# Mutating a nanobody against a pyridoxamine 5'-phosphate oxidase N-terminal domain-containing protein

The target was a pyridoxamine 5'-phosphate oxidase N-terminal domain-containing protein from a Cloacimonadota bacterium.

Target sequence: MFENIKQEIFSQFKEMQTVFFATCDNERPYVRPMLLLYVNDKFLVATGTEDAKTPQLKINPNFEFCYFIEKDSGHGYIRGTGRVEFIQDIQIRKHFIDKFSYIRHYWQEPEDPSYILLQLHVDSFEYMRPGEQTSEKVQL

Starting nanobody, numbered sequentially along the chain: DVQLVESGGGLVQPGGSLRLSCAASESIYISDPMAWYRQGPGEQRELVAVIIGLTFTDYADSVKGRFTISRDNAKNMVYLLMSNLRPEDTAVYYCNRPDGGPWGQGTQVTVSS

The predicted pose of the binder on its target:
Amino acid sequence: MFENIKQEIFSQFKEMQTVFFATCDNERPYVRPMLLLYVNDKFLVATGTEDAKTPQLKINPNFEFCYFIEKDSGHGYIRGTGRVEFIQDIQIRKHFIDKFSYIRHYWQEPEDPSYILLQLHVDSFEYMRPGEQTSEKVQL
Amino acid sequence: DVQLVESGGGLVQPGGSLRLSCAASESIYISDPMAWYRQGPGEQRELVAVIIGLTFTDYADSVKGRFTISRDNAKNMVYLLMSNLRPEDTAVYYCNRPDGGPWGQGTQVTVSS
Repeated sequence: MFENIKQEIFSQFKEMQTVFFATCDNERPYVRPMLLLYVNDKFLVATGTEDAKTPQLKINPNFEFCYFIEKDSGHGYIRGTGRVEFIQDIQIRKHFIDKFSYIRHYWQEPEDPSYILLQLHVDSFEYMRPGEQTSEKVQL
Repeated sequence: DVQLVESGGGLVQPGGSLRLSCAASESIYISDPMAWYRQGPGEQRELVAVIIGLTFTDYADSVKGRFTISRDNAKNMVYLLMSNLRPEDTAVYYCNRPDGGPWGQGTQVTVSS
């Protein structure tokens, strides 16, 4: 049993999982699946400059992701809401290329201008435990 | 970690087709990205195909239009359908999560006349 809901929420994330990631363009929402990275208690995504979400996030850095959770006990989800930060630090960008072959498949050099590394600063979660019918909101 | 067992490889002539299978020891869910890799003689292991969610896929340029990754989560299976095979597709093929855990034994594909 977790001592608090925040610990339980963070325990659901693996180093890499698929989430549905929402961005906004002039009040119109856009959603797509993305690989969410969870490393050293930080959330990140990697994407390309040619992806439509990149210019959207430069203008409006707000995001929401939905992580769908499947267990034998039923289905649940975690929604994370917050703002992105574009990571410019070359050593951090290199670390993620070295660590994740998925990233290295698309971008081999940390200075590559088409390589976008985003840190997700989550302000709040909404958590529906697998098998339950109500959710809980948590401010960070 | 999930154990993954690859099968379906073999010897095939150029232009032929094969379907590789990957059986997972535990449930795989829509939030679990899956991938196929290959390693040719004297080469490093390279990403061949990835499936994100149920149907969102991406491929190495060398196999686009010829290979198709798919999944059947109810059966804990991931597949790679290979068509119009070429000698340069000869390799040991592995499935895993992208940057996942330990590699299995893989399944050998040999394209030769």

Every structure and binding outcome here was computed, and none was measured.

## 1. S31H

The nanobody's S31, in CDR1, made a backbone-to-backbone hydrogen bond with target T18 and rested against target Y67. For the S31H mutant, predicted binding strength shrank sharply. No reliable pose emerged, perhaps because an imidazole ring needed more room than this close approach allowed. The starting sequence remained the working design.

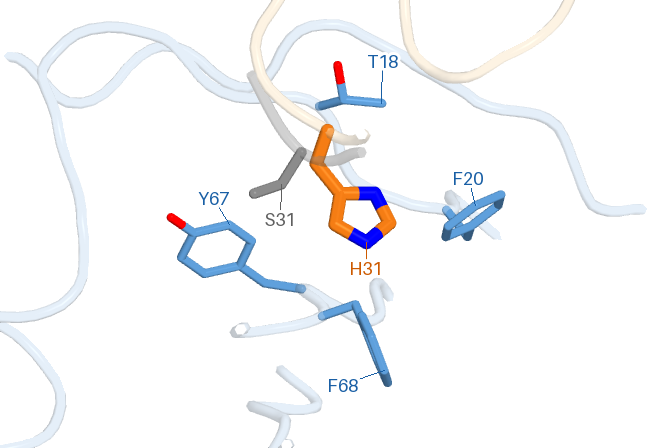
S31H near target T18, F20, Y67 and F68, with the old side chain gray, the new one orange and target residues blue. Throughout, dashed lines are the polar contacts of just the one model drawn; a bond that most other predictions lack is treated as absent in the text.

## 2. P33G

Here P33G was examined, removing a CDR1 proline that nestled against target M16, Q17 and L35. Modelled binding was greatly diminished, and the mutant was discarded. It could not be placed with confidence. Glycine probably gave up both the ring's nonpolar surface and its restraint on the loop.

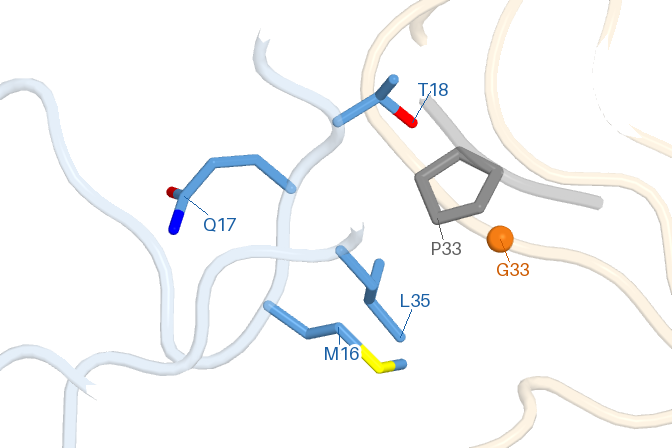
P33G with target M16, Q17, T18 and L35.

## 3. D99S

The nanobody's D99, in CDR3, only grazed target M16 and F100. With D99S in place, predicted binding fell steeply, so aspartate stayed. The mutant had no dependable pose, and such faint original contacts did not explain so large a loss.

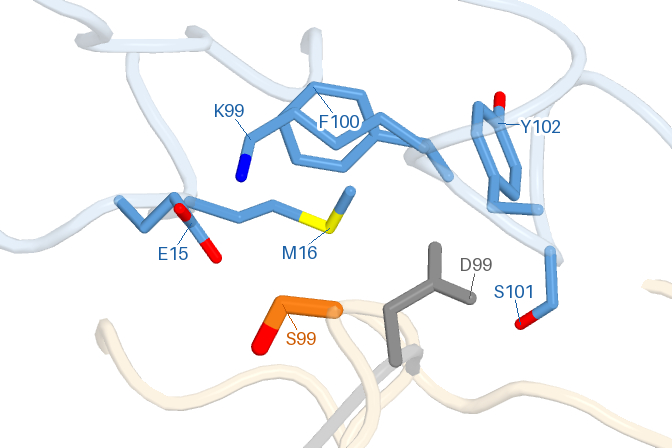
D99S with target E15, M16, K99, F100, S101 and Y102.

## 4. Y29H

Y29H replaced a CDR1 tyrosine that lay against target E70. Computed binding was on par with that of the working design, and the mutation was not kept. Histidine retained the packing and added a hydrogen bond to E70. The nanobody's I30 lost its own backbone bond to E70 while gaining contact with target F20, so the changes may have cancelled out.

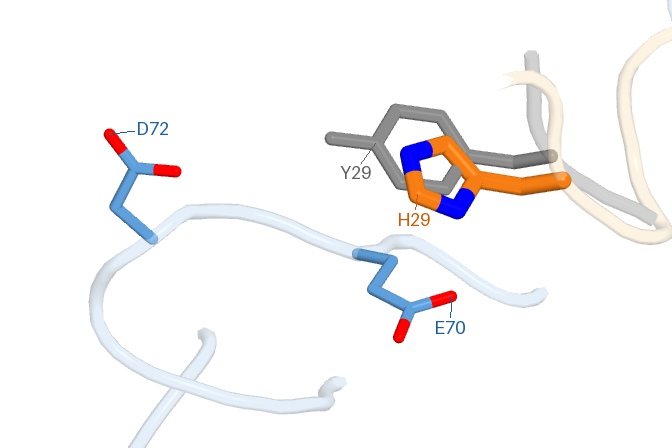
Y29H beside target E70 and D72.

## 5. I52V

In CDR2, I52 sat against target T18 and L35. The predicted effect of I52V was weaker binding, and isoleucine was retained. No trustworthy pose was found. Valine is one carbon shorter and may have left this largely nonpolar patch underfilled.

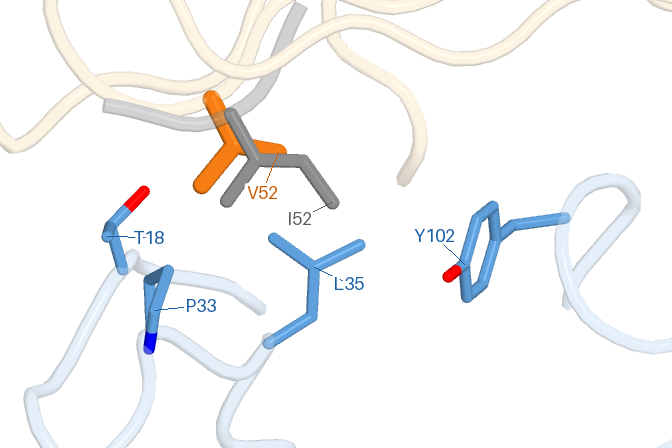
I52V with target T18, P33, L35 and Y102.

## 6. S31N

S31N put an amide in place of the serine that bonded to target T18's backbone and touched Y67. For this mutant, expected binding strength declined, and it was set aside. Its placement was uncertain. Asparagine is polar like serine, but its extra bulk may have been hard to accommodate.

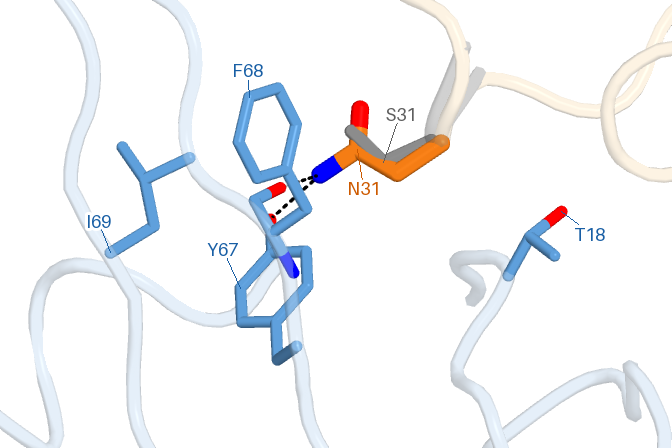
S31N with target T18, Y67, F68 and I69.

## 7. P98L

Next came P98L, at a CDR3 proline that contacted target M16. Predicted binding was enhanced, and this mutant became the working design. Leucine kept the M16 contact and also reached target Y102. Its longer hydrocarbon side chain probably covered more of the nonpolar surface offered by the methionine and the aromatic ring.

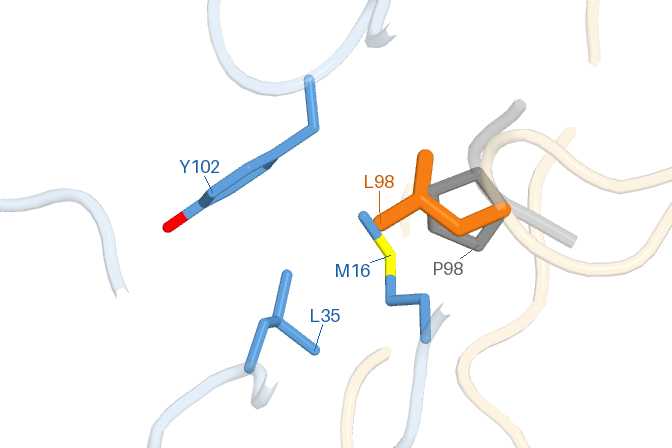
P98L with target M16, L35 and Y102.

## 8. D32T

The nanobody's D32, in CDR1, formed a salt bridge with target K14. With D32T in place, modelled binding dropped sharply, and the mutation was rejected. Threonine held no lasting contact with the target. Losing the negative charge was a plausible cause, especially as the nanobody's positive R97 had also lain near K14 in the starting complex.

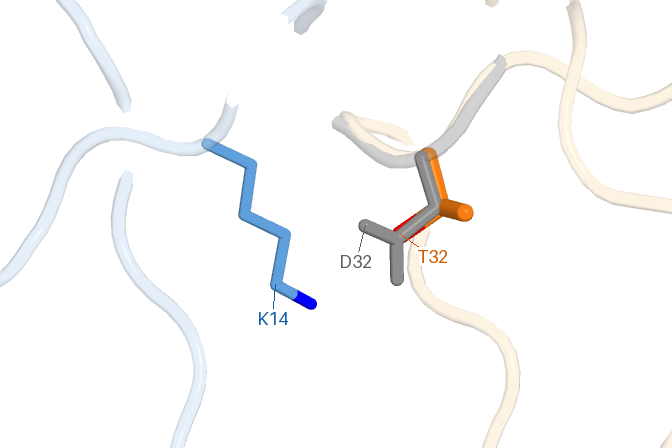
D32T beside target K14.

## 9. S31D

S31D introduced a negative charge where serine met target T18 and Y67. Predicted binding was far weaker than that of the working design, which stayed as it was. There was no credible pose to inspect. Aspartate is larger than serine, and shielding its charge from water here may have added a further cost.

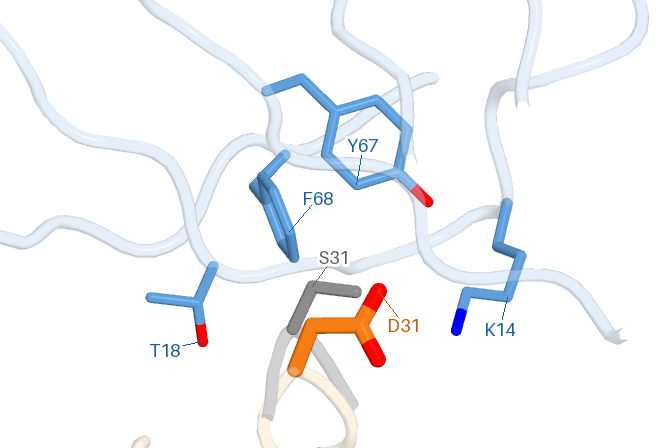
S31D with target K14, T18, Y67 and F68.

## 10. Y29S

Y29S removed the aromatic ring that leaned on target E70. The computed effect was stronger binding, and Y29S joined P98L in the working design.

Serine itself only brushed target F68 and E70. Elsewhere, the nanobody's S31 gained a hydrogen bond to the backbone of target F68, its I30 met target F20, and its R97 packed against target K14. Two hydrogen bonds disappeared, from I30's backbone to target E70 and from framework Y37 to target S101. A small residue may have let CDR1 settle more favorably than either tyrosine or histidine did.

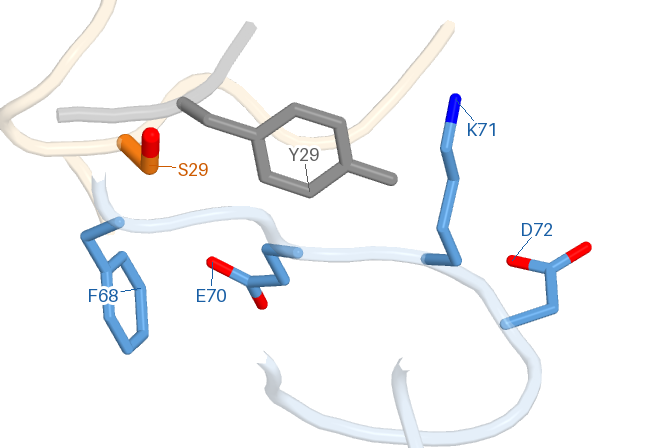
Y29S with target F68, E70, K71 and D72.

## 11. T55V

T55, in CDR2, had no persistent contact with the target. For the T55V mutant, predicted binding strength held steady, and the mutation was not adopted. Valine made no lasting contact either, so exchanging a hydroxyl for a methyl group here probably mattered little to the interface.

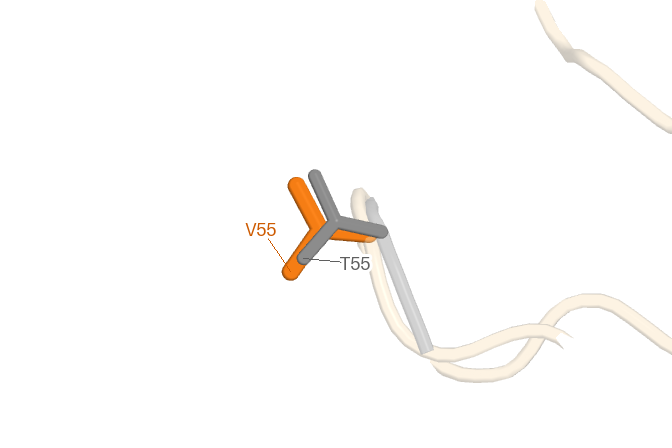
T55V, with no target residue near enough to be drawn.

## 12. S27A

Here S27A was examined, at a CDR1 serine that did not consistently touch the target. Modelled binding was essentially unaffected, and the working design kept serine. Alanine also stayed out of contact, suggesting that the hydroxyl was dispensable.

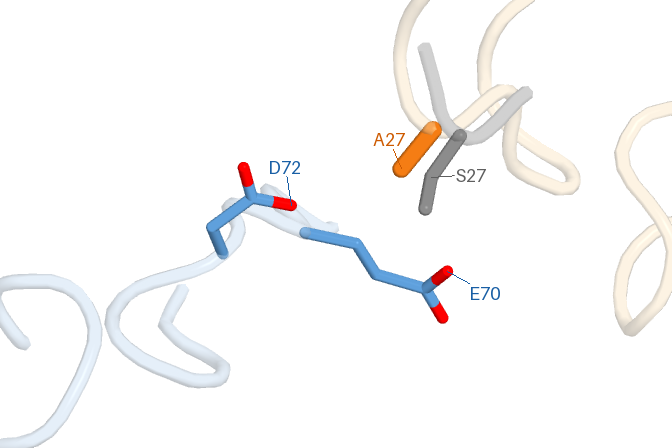
S27A with target E70 and D72.

## 13. D32T with Y29S present

D32T was tried again in the current working design, where D32 made only glancing contact with target K14. With threonine in place, predicted binding fell steeply, so aspartate remained. Threonine had no stable contact, and the packing of nanobody I30 on target F20 and of nanobody R97 on target K14 vanished. Aspartate may therefore have mattered through longer-range attraction or by shaping the loop, even without a close salt bridge.

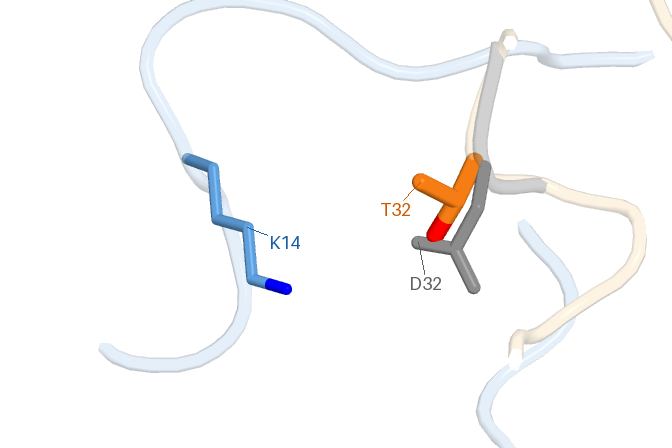
D32T in the Y29S background, beside target K14.

## 14. D58S

D58S changed a CDR2 aspartate that was hydrogen-bonded to target Y106. Computed binding was weaker than that of the working design, and the mutant was dropped. Serine still bonded to Y106, so the contacts alone did not account for the decline. A charged carboxylate may simply have been the better partner for the tyrosine.

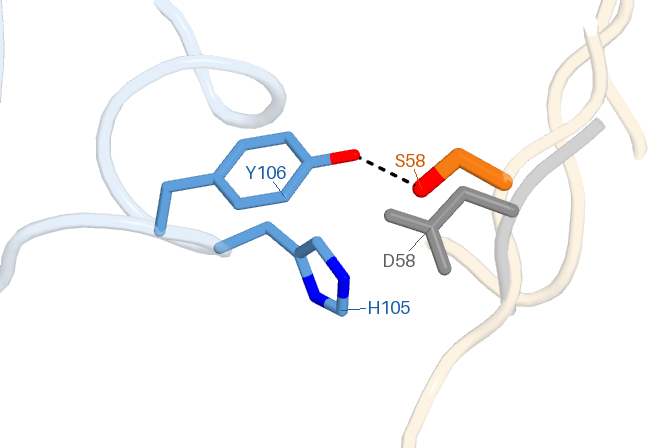
D58S with target H105 and Y106.

## 15. G53L

G53, in CDR2, scarcely touched target T18. The predicted effect of G53L was stronger binding, and it was added to the working design.

Leucine packed against target T18, F20 and P33, apparently filling a mostly nonpolar space that glycine had left open. The nanobody's I30 gave up its contact with F20 but regained its backbone hydrogen bond to target E70. Nanobody S29 also bonded to E70, and Y37 recovered its bond to target S101.

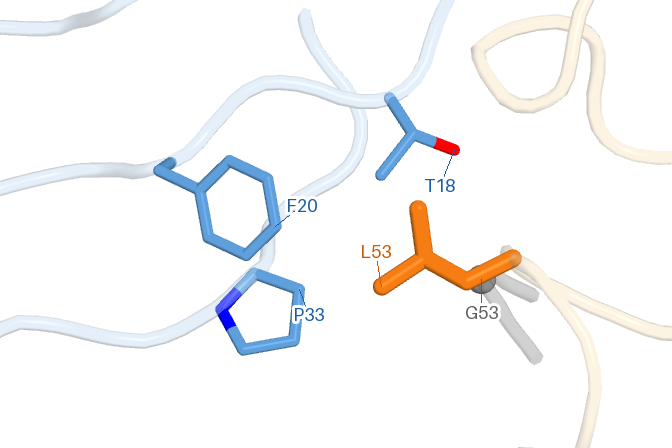
G53L with target T18, F20 and P33.

## 16. S31Q

S31Q replaced a serine that now bonded to the backbones of target T18 and F68 while resting on Y67. For this mutant, expected binding strength decreased, and serine was kept. Glutamine preserved the backbone pairing with T18, added another backbone bond to that residue and packed against Y67 and F68. However, the hydrogen bond to F68 was gone, as was nanobody I30's contact with F68. The longer side chain probably crowded its neighbor.

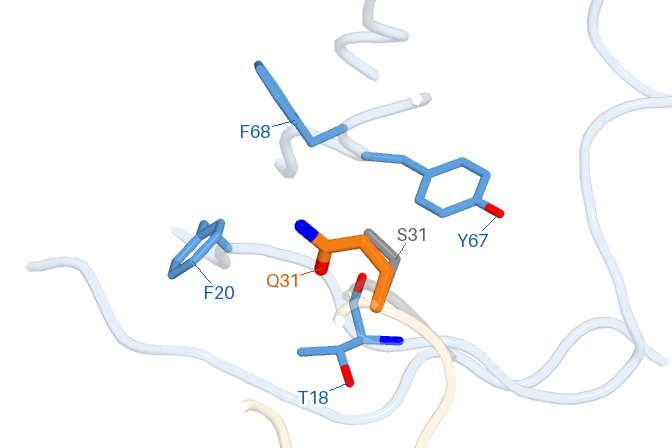
S31Q with target T18, F20, Y67 and F68.

## 17. S31I

Here S31I was examined, putting a branched nonpolar residue in place of the same serine against target T18, Y67 and F68. Predicted binding was diminished, and the working design did not change.

Isoleucine made the same contacts as glutamine and likewise lacked the bond to F68. The nanobody's I30 lost its hold on target F68 and E70, and its P33 parted from target Q17, although its F56 gained contact with target P33. Every replacement tried at position 31 was larger than serine, which suggested that space there was tight.

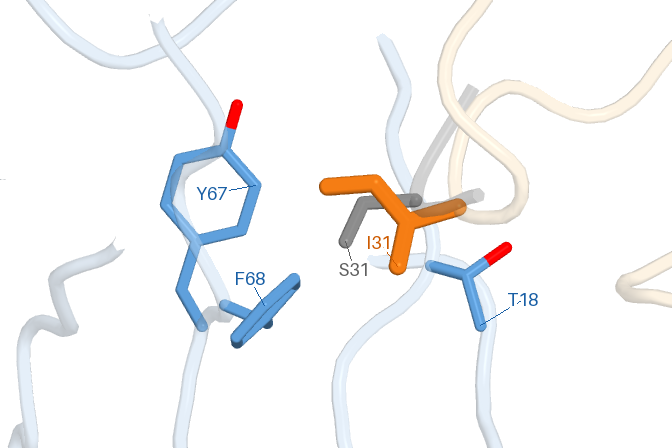
S31I with target T18, Y67 and F68.

## 18. L98F

The nanobody's L98 lay against target M16 and Y102. With L98F in place, modelled binding fell sharply, so leucine stayed. Phenylalanine touched both residues and also target L35, while framework L47 lost contact with target S101. The rigid ring may have been too bulky for a site that suited leucine better than proline, nudging the nanobody out of position.

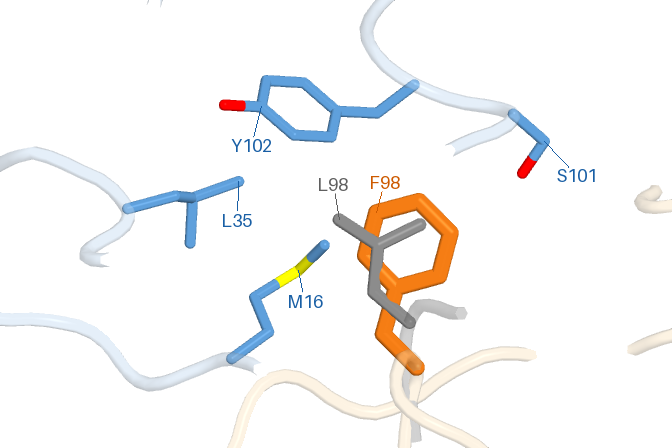
L98F with target M16, L35, S101 and Y102.

## The resulting design and what the target favored

The best design carried Y29S, G53L and P98L. It was predicted to bind far more strongly than the starting nanobody, with a confidently modelled interface.

Final sequence: DVQLVESGGGLVQPGGSLRLSCAASESISISDPMAWYRQGPGEQRELVAVIILLTFTDYADSVKGRFTISRDNAKNMVYLLMSNLRPEDTAVYYCNRLDGGPWGQGTQVTVSS

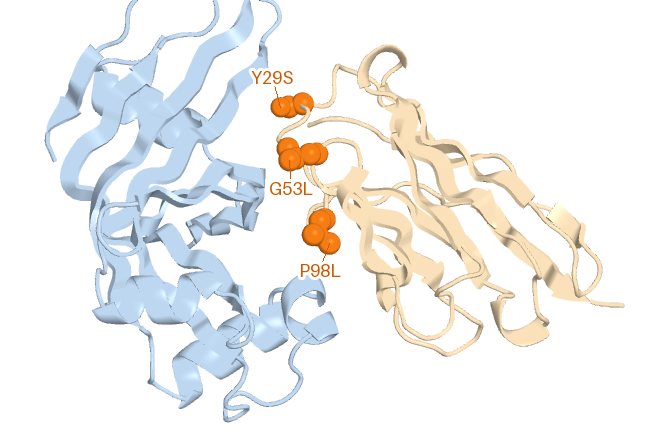
The final complex, with the target pale blue, the nanobody pale orange and the side chains that differ from the start as orange spheres.

The predictions favored well-fitted aliphatic side chains on the target's nonpolar surface. Nanobody L53 covered target T18, F20 and P33, and nanobody L98 lay against target M16 and Y102. The nanobody's I52 and P33, both touching target L35, were best left untrimmed.

In CDR1, the models preferred serine at positions 29 and 31. S29 bonded to target E70, as did the backbone of I30, while S31 bonded to the backbones of target T18 and F68.

The predictions also favored three nanobody aspartates: D32 paired with target K14, D58 bonded to target Y106, and D99, which in the final model packed against target M16, F100 and S101 and hydrogen-bonded to S101 and Y102. Framework Y37 and L47 also met target S101, though neither was mutated.

The changes to avoid, on these predictions, were enlarging position 31, putting phenylalanine at 98, shrinking 33 or 52, and swapping those aspartates for small neutral residues. Conservative changes at 27 and 55, which lacked steady contacts, offered no computed gain.